Designing a nanobody against a Bradyrhizobium DUF6968 family protein

The chemical problem at this site is that charged and nonpolar side chains sit close together, spread over strands and loops. A binder has to cover the greasy parts without burying a charge that has no partner, and any polar group it brings has to compete with water. The target is a DUF6968 family protein from Bradyrhizobium, possibly just one domain of it. All the structures here are modelled, so read every effect on binding as a prediction rather than a measurement.

Target sequence: MEWSEPCLVEYEFQFGSRRRAAVARLGFPRPDEAYPGEWVCSFQIKGMKDDRILETRGDDGLQALTTANTAIRKTLDGLKNVRQNVLPYEIAFPRLVPFCFGREFHWKLCKIIDTEIEKKANQIAKRILARKKLNRRRKKP

Starting nanobody (VHH, 115 residues): QVQLQESGGGLVQPGGSLRLSCAASGSDLSSIDFGWYRQPPGKQREWVATIKSDGTEKYADSVKGRFAISRDNAKNTVYLQMNDLKPEDTAVYYCNALEDFIYSWGQGTQVTVSS

In silico complex, binder last:
Amino acid sequence: MEWSEPCLVEYEFQFGSRRRAAVARLGFPRPDEAYPGEWVCSFQIKGMKDDRILETRGDDGLQALTTANTAIRKTLDGLKNVRQNVLPYEIAFPRLVPFCFGREFHWKLCKIIDTEIEKKANQIAKRILARKKLNRRRKKP
Amino acid sequence: QVQLQESGGGLVQPGGSLRLSCAASGSDLSSIDFGWYRQPPGKQREWVATIKSDGTEKYADSVKGRFAISRDNAKNTVYLQMNDLKPEDTAVYYCNALEDFIYSWGQGTQVTVSS
């Protein structure tokens, strides 16, 4: 079966020591005709051993889409030497914070992430302030 | 992952019959829902029929009373019996399998209904 849908994302990349060409495709979520009230989202990674078009099913369009995104992201995270032209694949296919171990653990991970982001933002702010002080000193005799 | 291969397509006259087969392999097939879909020339793929793991059958309105889905777990095969075929049934027919919220698809088999 060949891909025939519009892509929400079409992402070209190379991987491995031989720089094999591949493309990841993510479709738009749509209602599942076979299971009313459910949604599906198509995805494919062409240029690998398994080029099949697969579909994820979810309770709504967002769940079907994020499940498909997660499947692509997990595959890309497992590849060696991924190379891309402009956009890193980590931005193109964002990683979700897992909920499968329950709400408490999920929030624990979220807190760790927030803390590390705040630390980094503070480091950047300190550099900017230090640069402004250096520029003011150069302008004063 | 479930692997699927369709067969049994061909050219048939209006009013005729054809039986499609979908050979399945891989996972534990007794817990899997199977479906048939079709893609008419120049149109989007559309749902035709589903057989759930519990034996429940579902059909699109356009094929009710003419098509019958069945499964033979001993042969790991799903069938689509198509009777009273019409020119509008002309399409590439695909089977799929739903396992753990993921659909896997076969390669398709062509059915052409023409005088």
């Amino acid at each position: 079966m060949e891909w025939s849908e519009p892509c929400l994302v079409e992402y070209e990349f190379q991987f491995g020591s031989r720089r094999r060409a591949a493309v990841a495709r993510l479709g738009f979520p749509r209602p599942d005709e076979a299971y009313p009230g459910e949604w599906v989202c198509s995805f494919q990674i062409k240029g690998m051993k398994d080029d099949r078009i697969l579909e994820t099913r979810g309770d709504d369009g967002l769940q079907a889409l994020t499940t498909a995104n997660t499947a692509i992201r997990k595959t890309l995270d497992g590849l060696k030497n991924v190379r891309q032209n402009v956009l890193p694949y980590e931005i193109a296919f964002p990683r979700l914070v897992p909920f499968c171990f329950g709400r408490e653990f999920h929030w624990k991970l979220c807190k760790i992430i927030d803390t590390e982001i705040e630390k980094k933002a503070n480091q950047i702010a300190k550099r900017i302030l230090a640069r402004k002080k250096l520029n003011r000193r150069r302008k004063k005799p | 992952q479930v692997q699927l291969q369709e067969s049994g397509g061909g050219l048939v006259q209006p009013g005729g019959s054809l039986r499609l087969s979908c050979a399945a392999s891989g996972s534990d097939l007794s817990s899997i829902d199977f479906g048939w879909y079709r893609q008419p020339p120049g149109k989007q793929r559309e749902w035709v029929a589903t057989i759930k793991s519990d034996g429940t059958e579902k059909y699109a309105d356009s094929v009710k009373g003419r098509f019958a889905i069945s499964r033979d777990n001993a042969k790991n095969t799903v069938y689509l019996q198509m009777n009273d075929l019409k020119p509008e049934d002309t399409a590439v027919y695909y089977c799929n399998a739903l396992e753990d919220f993921i659909y896997s698809w076969g390669q398709g088999t062509q059915v052409t209904v023409s005088s």

Numbering runs sequentially along each chain and follows no antibody scheme. Mutations are always in the binder, and each round is compared with the working design, the best one so far. Initially that is the starting nanobody, which has no reliable placement on the target.

Round 1 tries F101->L + Y103->W in CDR3 and comes out behind in the prediction. One aromatic ring gives way to an aliphatic chain while another grows larger. Neither version docks convincingly, so there are no contacts to explain the drop.

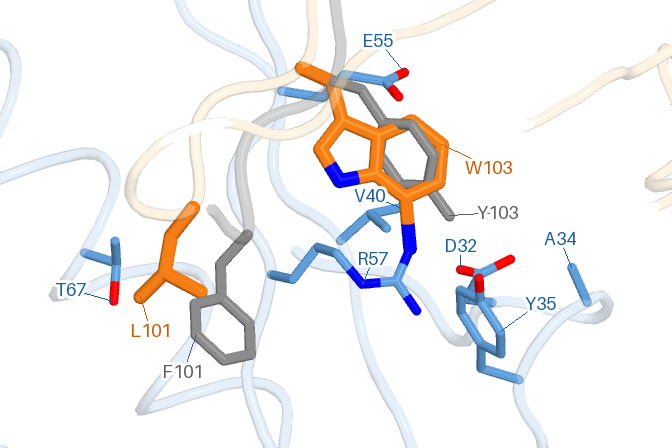
Y103->W and F101->L near target D32, Y35, V40, E55 and R57, with old side chains gray, new ones orange and target residues blue. Only one of the repeated predictions is pictured each time, with dashes for its possible hydrogen bonds; the text follows the consensus of the predictions, so the two can differ.

In round 2, F101->L + Y103->R ranks lower than the start. Arginine could in principle pair with an acidic group on the target, but no settled complex appears.

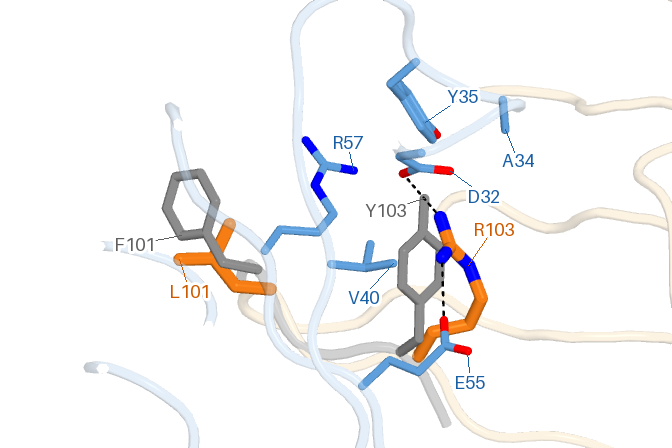
Y103->R and F101->L with target D32, Y35, V40, E55 and R57.

Round 3, K52->L + Y103->H, is disfavored by the calculation. It removes a positive charge from CDR2 and puts a smaller, more polar ring in CDR3. The binder's position stays uncertain, leaving the cause open.

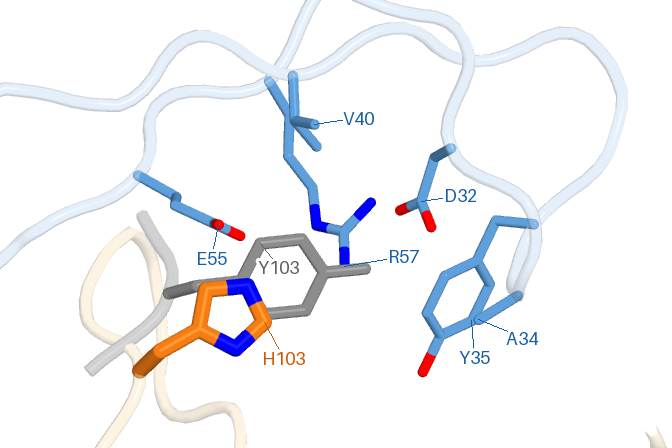
Y103->H with target D32, Y35, V40, E55 and R57.

With L98->F + I102->L + Y103->R in round 4, the modelled interaction gets weaker. These CDR3 mutations add a ring, move a branch point and introduce a charge. Without a dependable complex, none can be singled out.

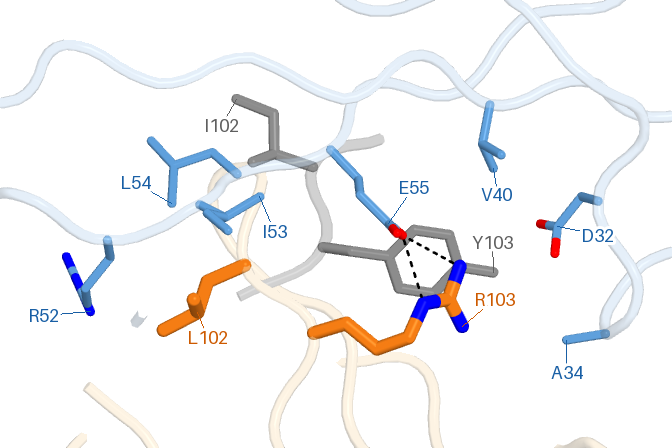
Y103->R and I102->L with target D32, V40, R52, L54 and E55.

Round 5 combines K52->F + Y103->R and also comes out behind in the prediction, again with no defined binding mode. Every variant so far replaces binder Y103, which suggests the tyrosine is useful, although other mutations always come along. The starting nanobody remains the working design.

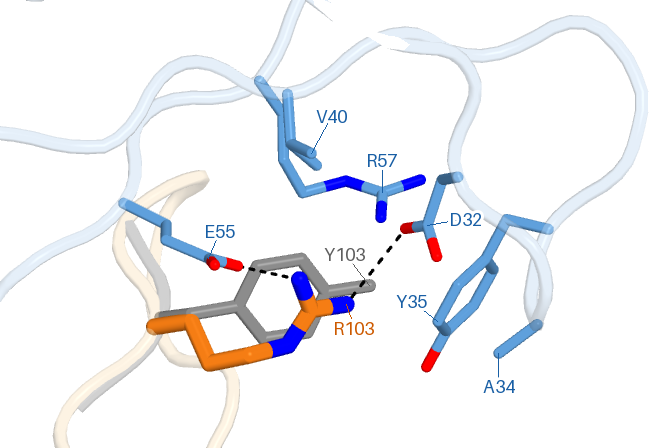
Y103->R with target D32, Y35, V40, E55 and R57.

Round 6 makes I102->L + S104->T in CDR3, and this is predicted to boost binding greatly. A credible complex now appears, with binder L102 resting against target F43 and binder T104 against target L54. Leucine branches farther from the backbone than isoleucine, which may let it fit this nonpolar surface better. Threonine adds a methyl group and tends to favor an extended backbone. That would suit a loop lying alongside a target strand, as the backbone hydrogen bond from binder F101 to target R57 suggests it does. The credit belongs to the pair, and both are carried forward.

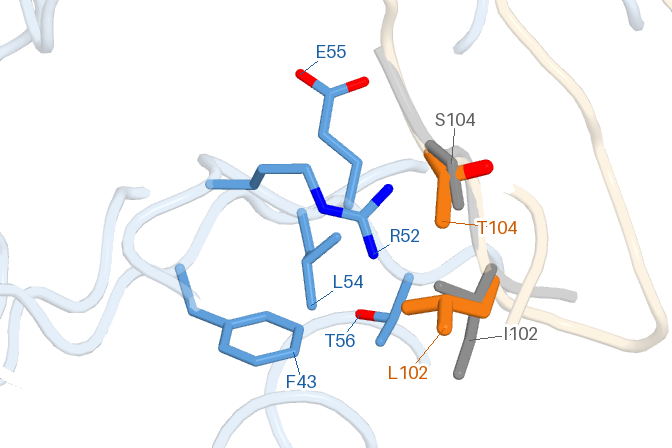
I102->L and S104->T with target F43, R52, L54, E55 and T56.

Round 7, D54->G + T56->I + F101->D, ranks higher. The two CDR2 positions make no lasting contact with the target before or after. In CDR3, D101 keeps the backbone hydrogen bond to target R57, and now also packs against that arginine and forms a salt bridge with it. Meanwhile binder L102 loses its packing on target F43, and binder Y103 its packing on target R57. The new charge pair plausibly outweighs those losses, though indirect help from CDR2 cannot be excluded. All three mutations enter the working design.

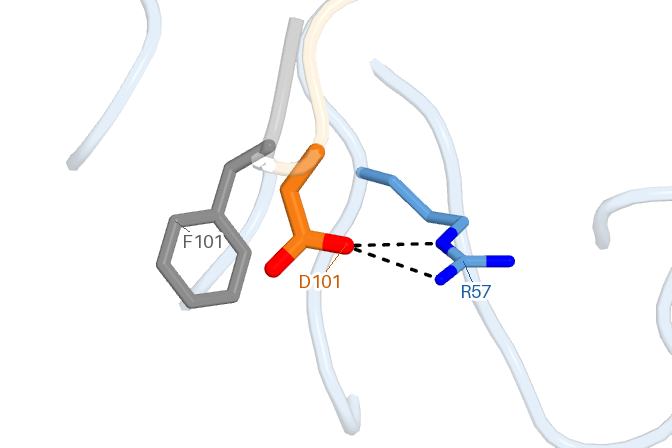
F101->D with target R57.

In round 8, D101->N + T104->S comes out far behind in the prediction. Asparagine is about the size of aspartate but lacks the charge for a salt bridge with target R57. Serine drops the methyl of T104, a residue that by now only brushes target R52 and L54. The complex is no longer well defined, and either change could contribute.

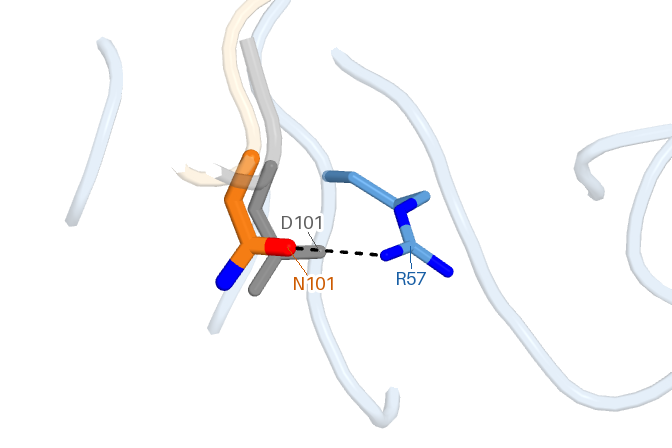
D101->N with target R57.

For round 9, D101->N + L102->I, the modelled interaction gets much weaker. Besides neutralizing the partner of target R57, this restores the original isoleucine where leucine lightly contacts target F43, L54, E55 and T56. Reliable docking is lost. Sharing D101->N with the previous round points toward the charge, without isolating it.

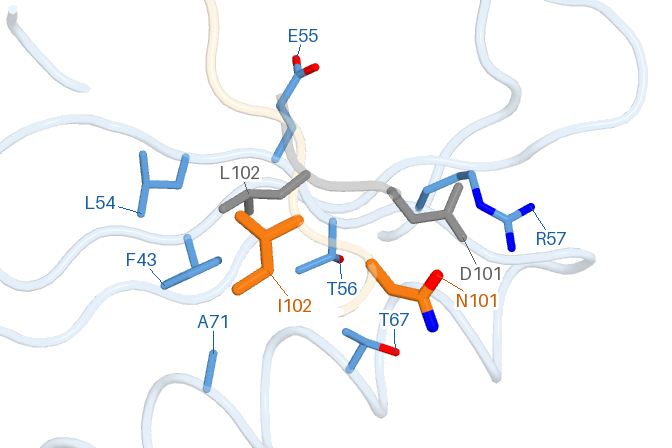
D101->N and L102->I with target F43, L54, E55, T56 and R57.

Round 10 tests L102->I + Y103->F and is strongly disfavored by the calculation. In the working design, binder Y103 hydrogen bonds to target D32, packs against target D32, V40 and E55, and pairs its backbone with that of E55. Phenylalanine keeps the ring but lacks the hydroxyl, so it cannot offer D32 a side-chain hydrogen bond. The variant has no trustworthy placement even with D101 intact. The missing hydroxyl is a reasonable suspect, but so is the isoleucine.

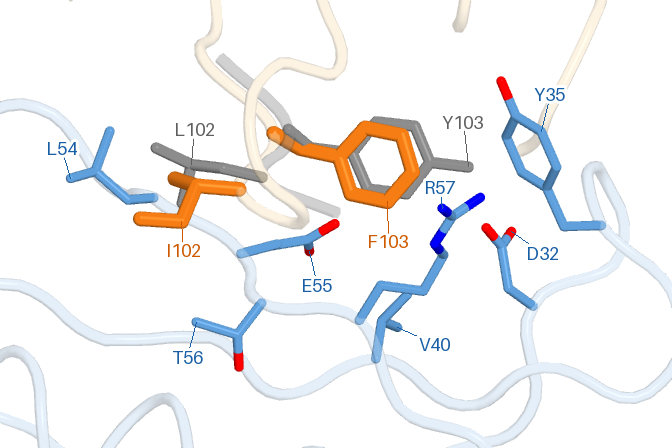
Y103->F and L102->I with target D32, V40, L54, E55 and T56.

Round 11, K52->L + D101->Q + Y103->T, is predicted to diminish binding sharply. Binder K52 only grazes target Y35, so the CDR3 changes seem likelier causes. Glutamine is neutral and longer than the aspartate facing target R57, while threonine is probably too short to span target D32, V40 and E55 as tyrosine does. No convincing complex remains, and the round 7 design stays in place.

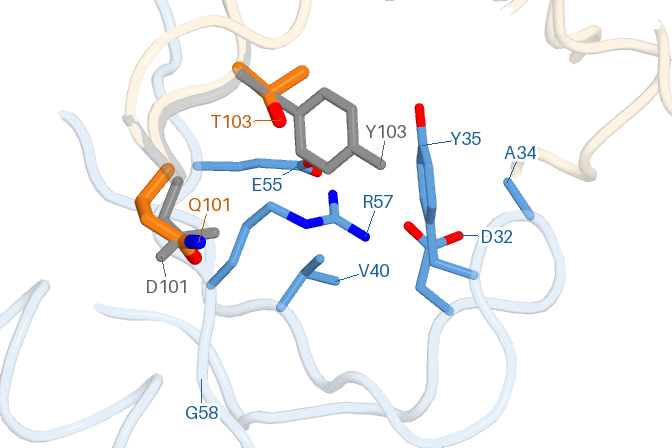
Y103->T and D101->Q with target D32, V40, E55 and R57.

Round 12 introduces S30->T + K52->T and comes out ahead in the prediction. Position 30 in CDR1 has no persistent target contact as either residue, and T52 in CDR2 grazes target Y35 much as lysine did. These contacts do not explain the gain. Both threonines join the working design.

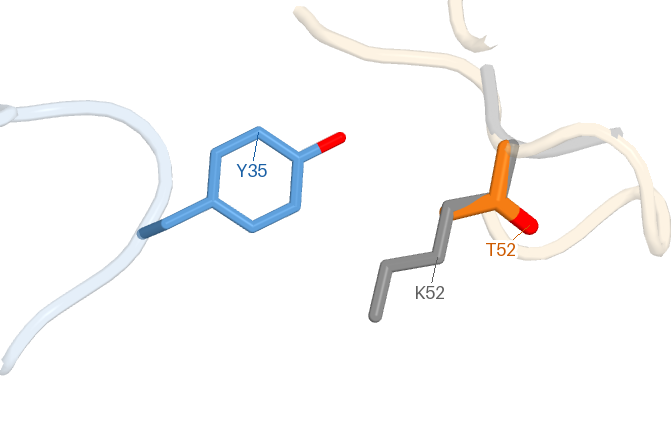
K52->T with target Y35.

In round 13, D33->S + D101->Y ranks far lower. Binder D33 in CDR1 accepts a hydrogen bond from target Y35, a job for which the shorter, neutral serine is probably less suited. Tyrosine at 101 gives up the salt bridge to target R57, and the binding mode becomes uncertain. Since phenylalanine at 101 was compatible with docking in round 6, an aromatic ring there is unlikely to be the whole explanation.

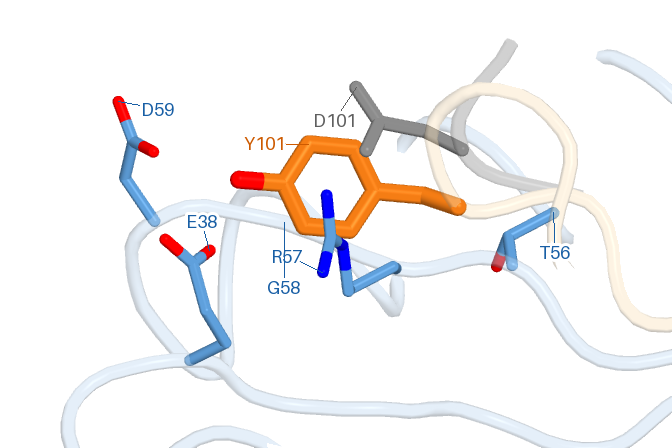
D101->Y, with the variant laid onto the earlier design's pose, near target E38, T56, R57, G58 and D59.

With D33->Y + L102->F in round 14, the modelled interaction weakens greatly. The carboxylate that bonds to target Y35 becomes a bulky ring, and so does the leucine, which in the working design now packs against target T56. The binder again has no clear placement. Crowding at either position or loss of the hydrogen bond could be responsible.

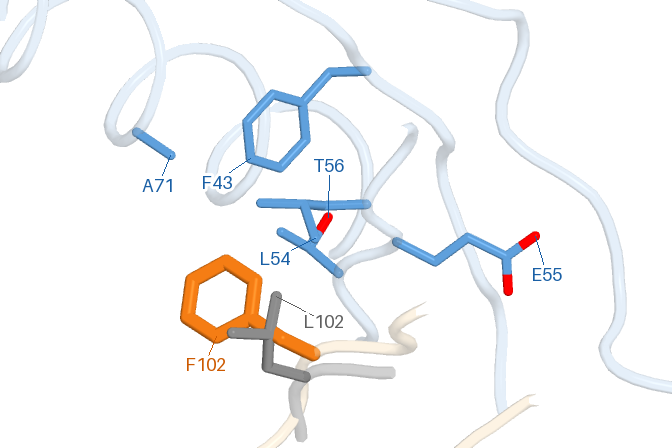
L102->F with target F43, L54, E55, T56 and A71.

Round 15, S31->I + D101->N + L102->I, comes out behind in the prediction. Here the complex holds together, so the changes can be read directly. Position 31 in CDR1 makes no sustained contact either way. N101 retains the backbone bond and packing with target R57, but an ordinary hydrogen bond replaces the salt bridge. I102 only skims target E55 and T56, where leucine sat firmly against T56. Both differences plausibly cost binding in the model. The same two CDR3 mutations fared much worse in round 9, so their penalty seems to depend on the surrounding sequence.

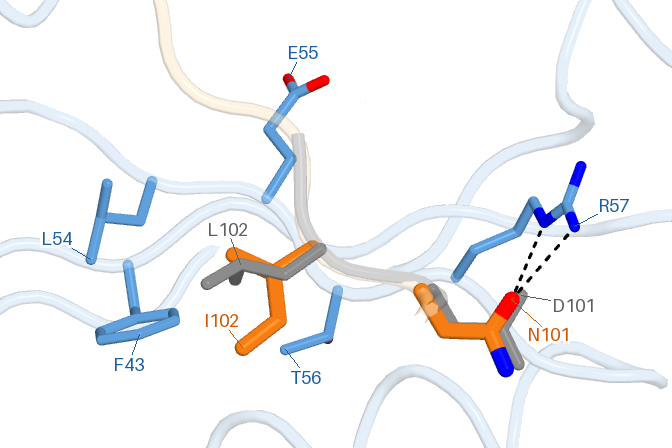
D101->N and L102->I with target F43, L54, E55, T56 and R57.

The best design overall is the one from round 12, carrying S30->T + K52->T + D54->G + T56->I + F101->D + I102->L + S104->T. It ranks far higher than the start, with moderate confidence in its predicted interface.

Final sequence: QVQLQESGGGLVQPGGSLRLSCAASGSDLTSIDFGWYRQPPGKQREWVATITSGGIEKYADSVKGRFAISRDNAKNTVYLQMNDLKPEDTAVYYCNALEDDLYTWGQGTQVTVSS

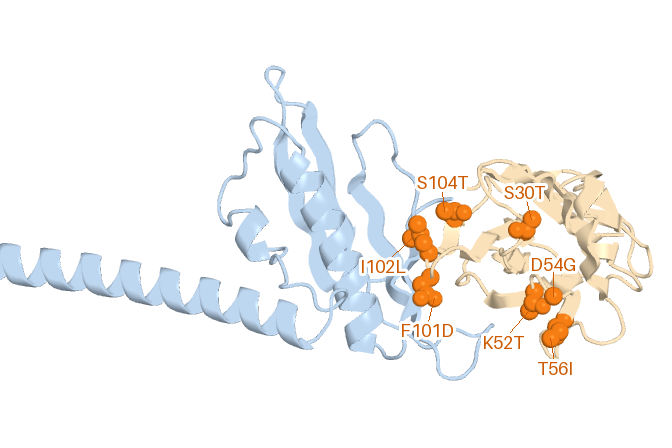
The whole final complex, with the target pale blue, the binder pale orange and the side chains that differ from the start as orange spheres.

What the predictions favor for this target is a CDR3 lying along the target strand from L54 to R57, held by backbone hydrogen bonds from binder 101 to R57 and from binder 103 to E55. They favor aspartate at 101 to pair with target R57, leucine at 102 against target T56, tyrosine at 103 to cover target V40 and bond to D32, and threonine at 104 against target L54. Target Y35 is met by a hydrogen bond acceptor, binder D33, and by nonpolar packing from binder L98.

The framework adds contacts that no round tests. Binder W47 and K58 (in CDR2) engage the target's E33 and A34 loop, binder R45, Y94 and W105 pack on target M1, and binder Q1 hydrogen bonds to target R52. Binder R45 also forms a salt bridge with target E55, though it sits close to the like charge of target R30.

The calculations argue against neutralizing binder D101 or D33, replacing Y103, or putting isoleucine or phenylalanine at 102. Each of those changes is only seen alongside others, so they are patterns in the predictions, and their individual costs remain unknown.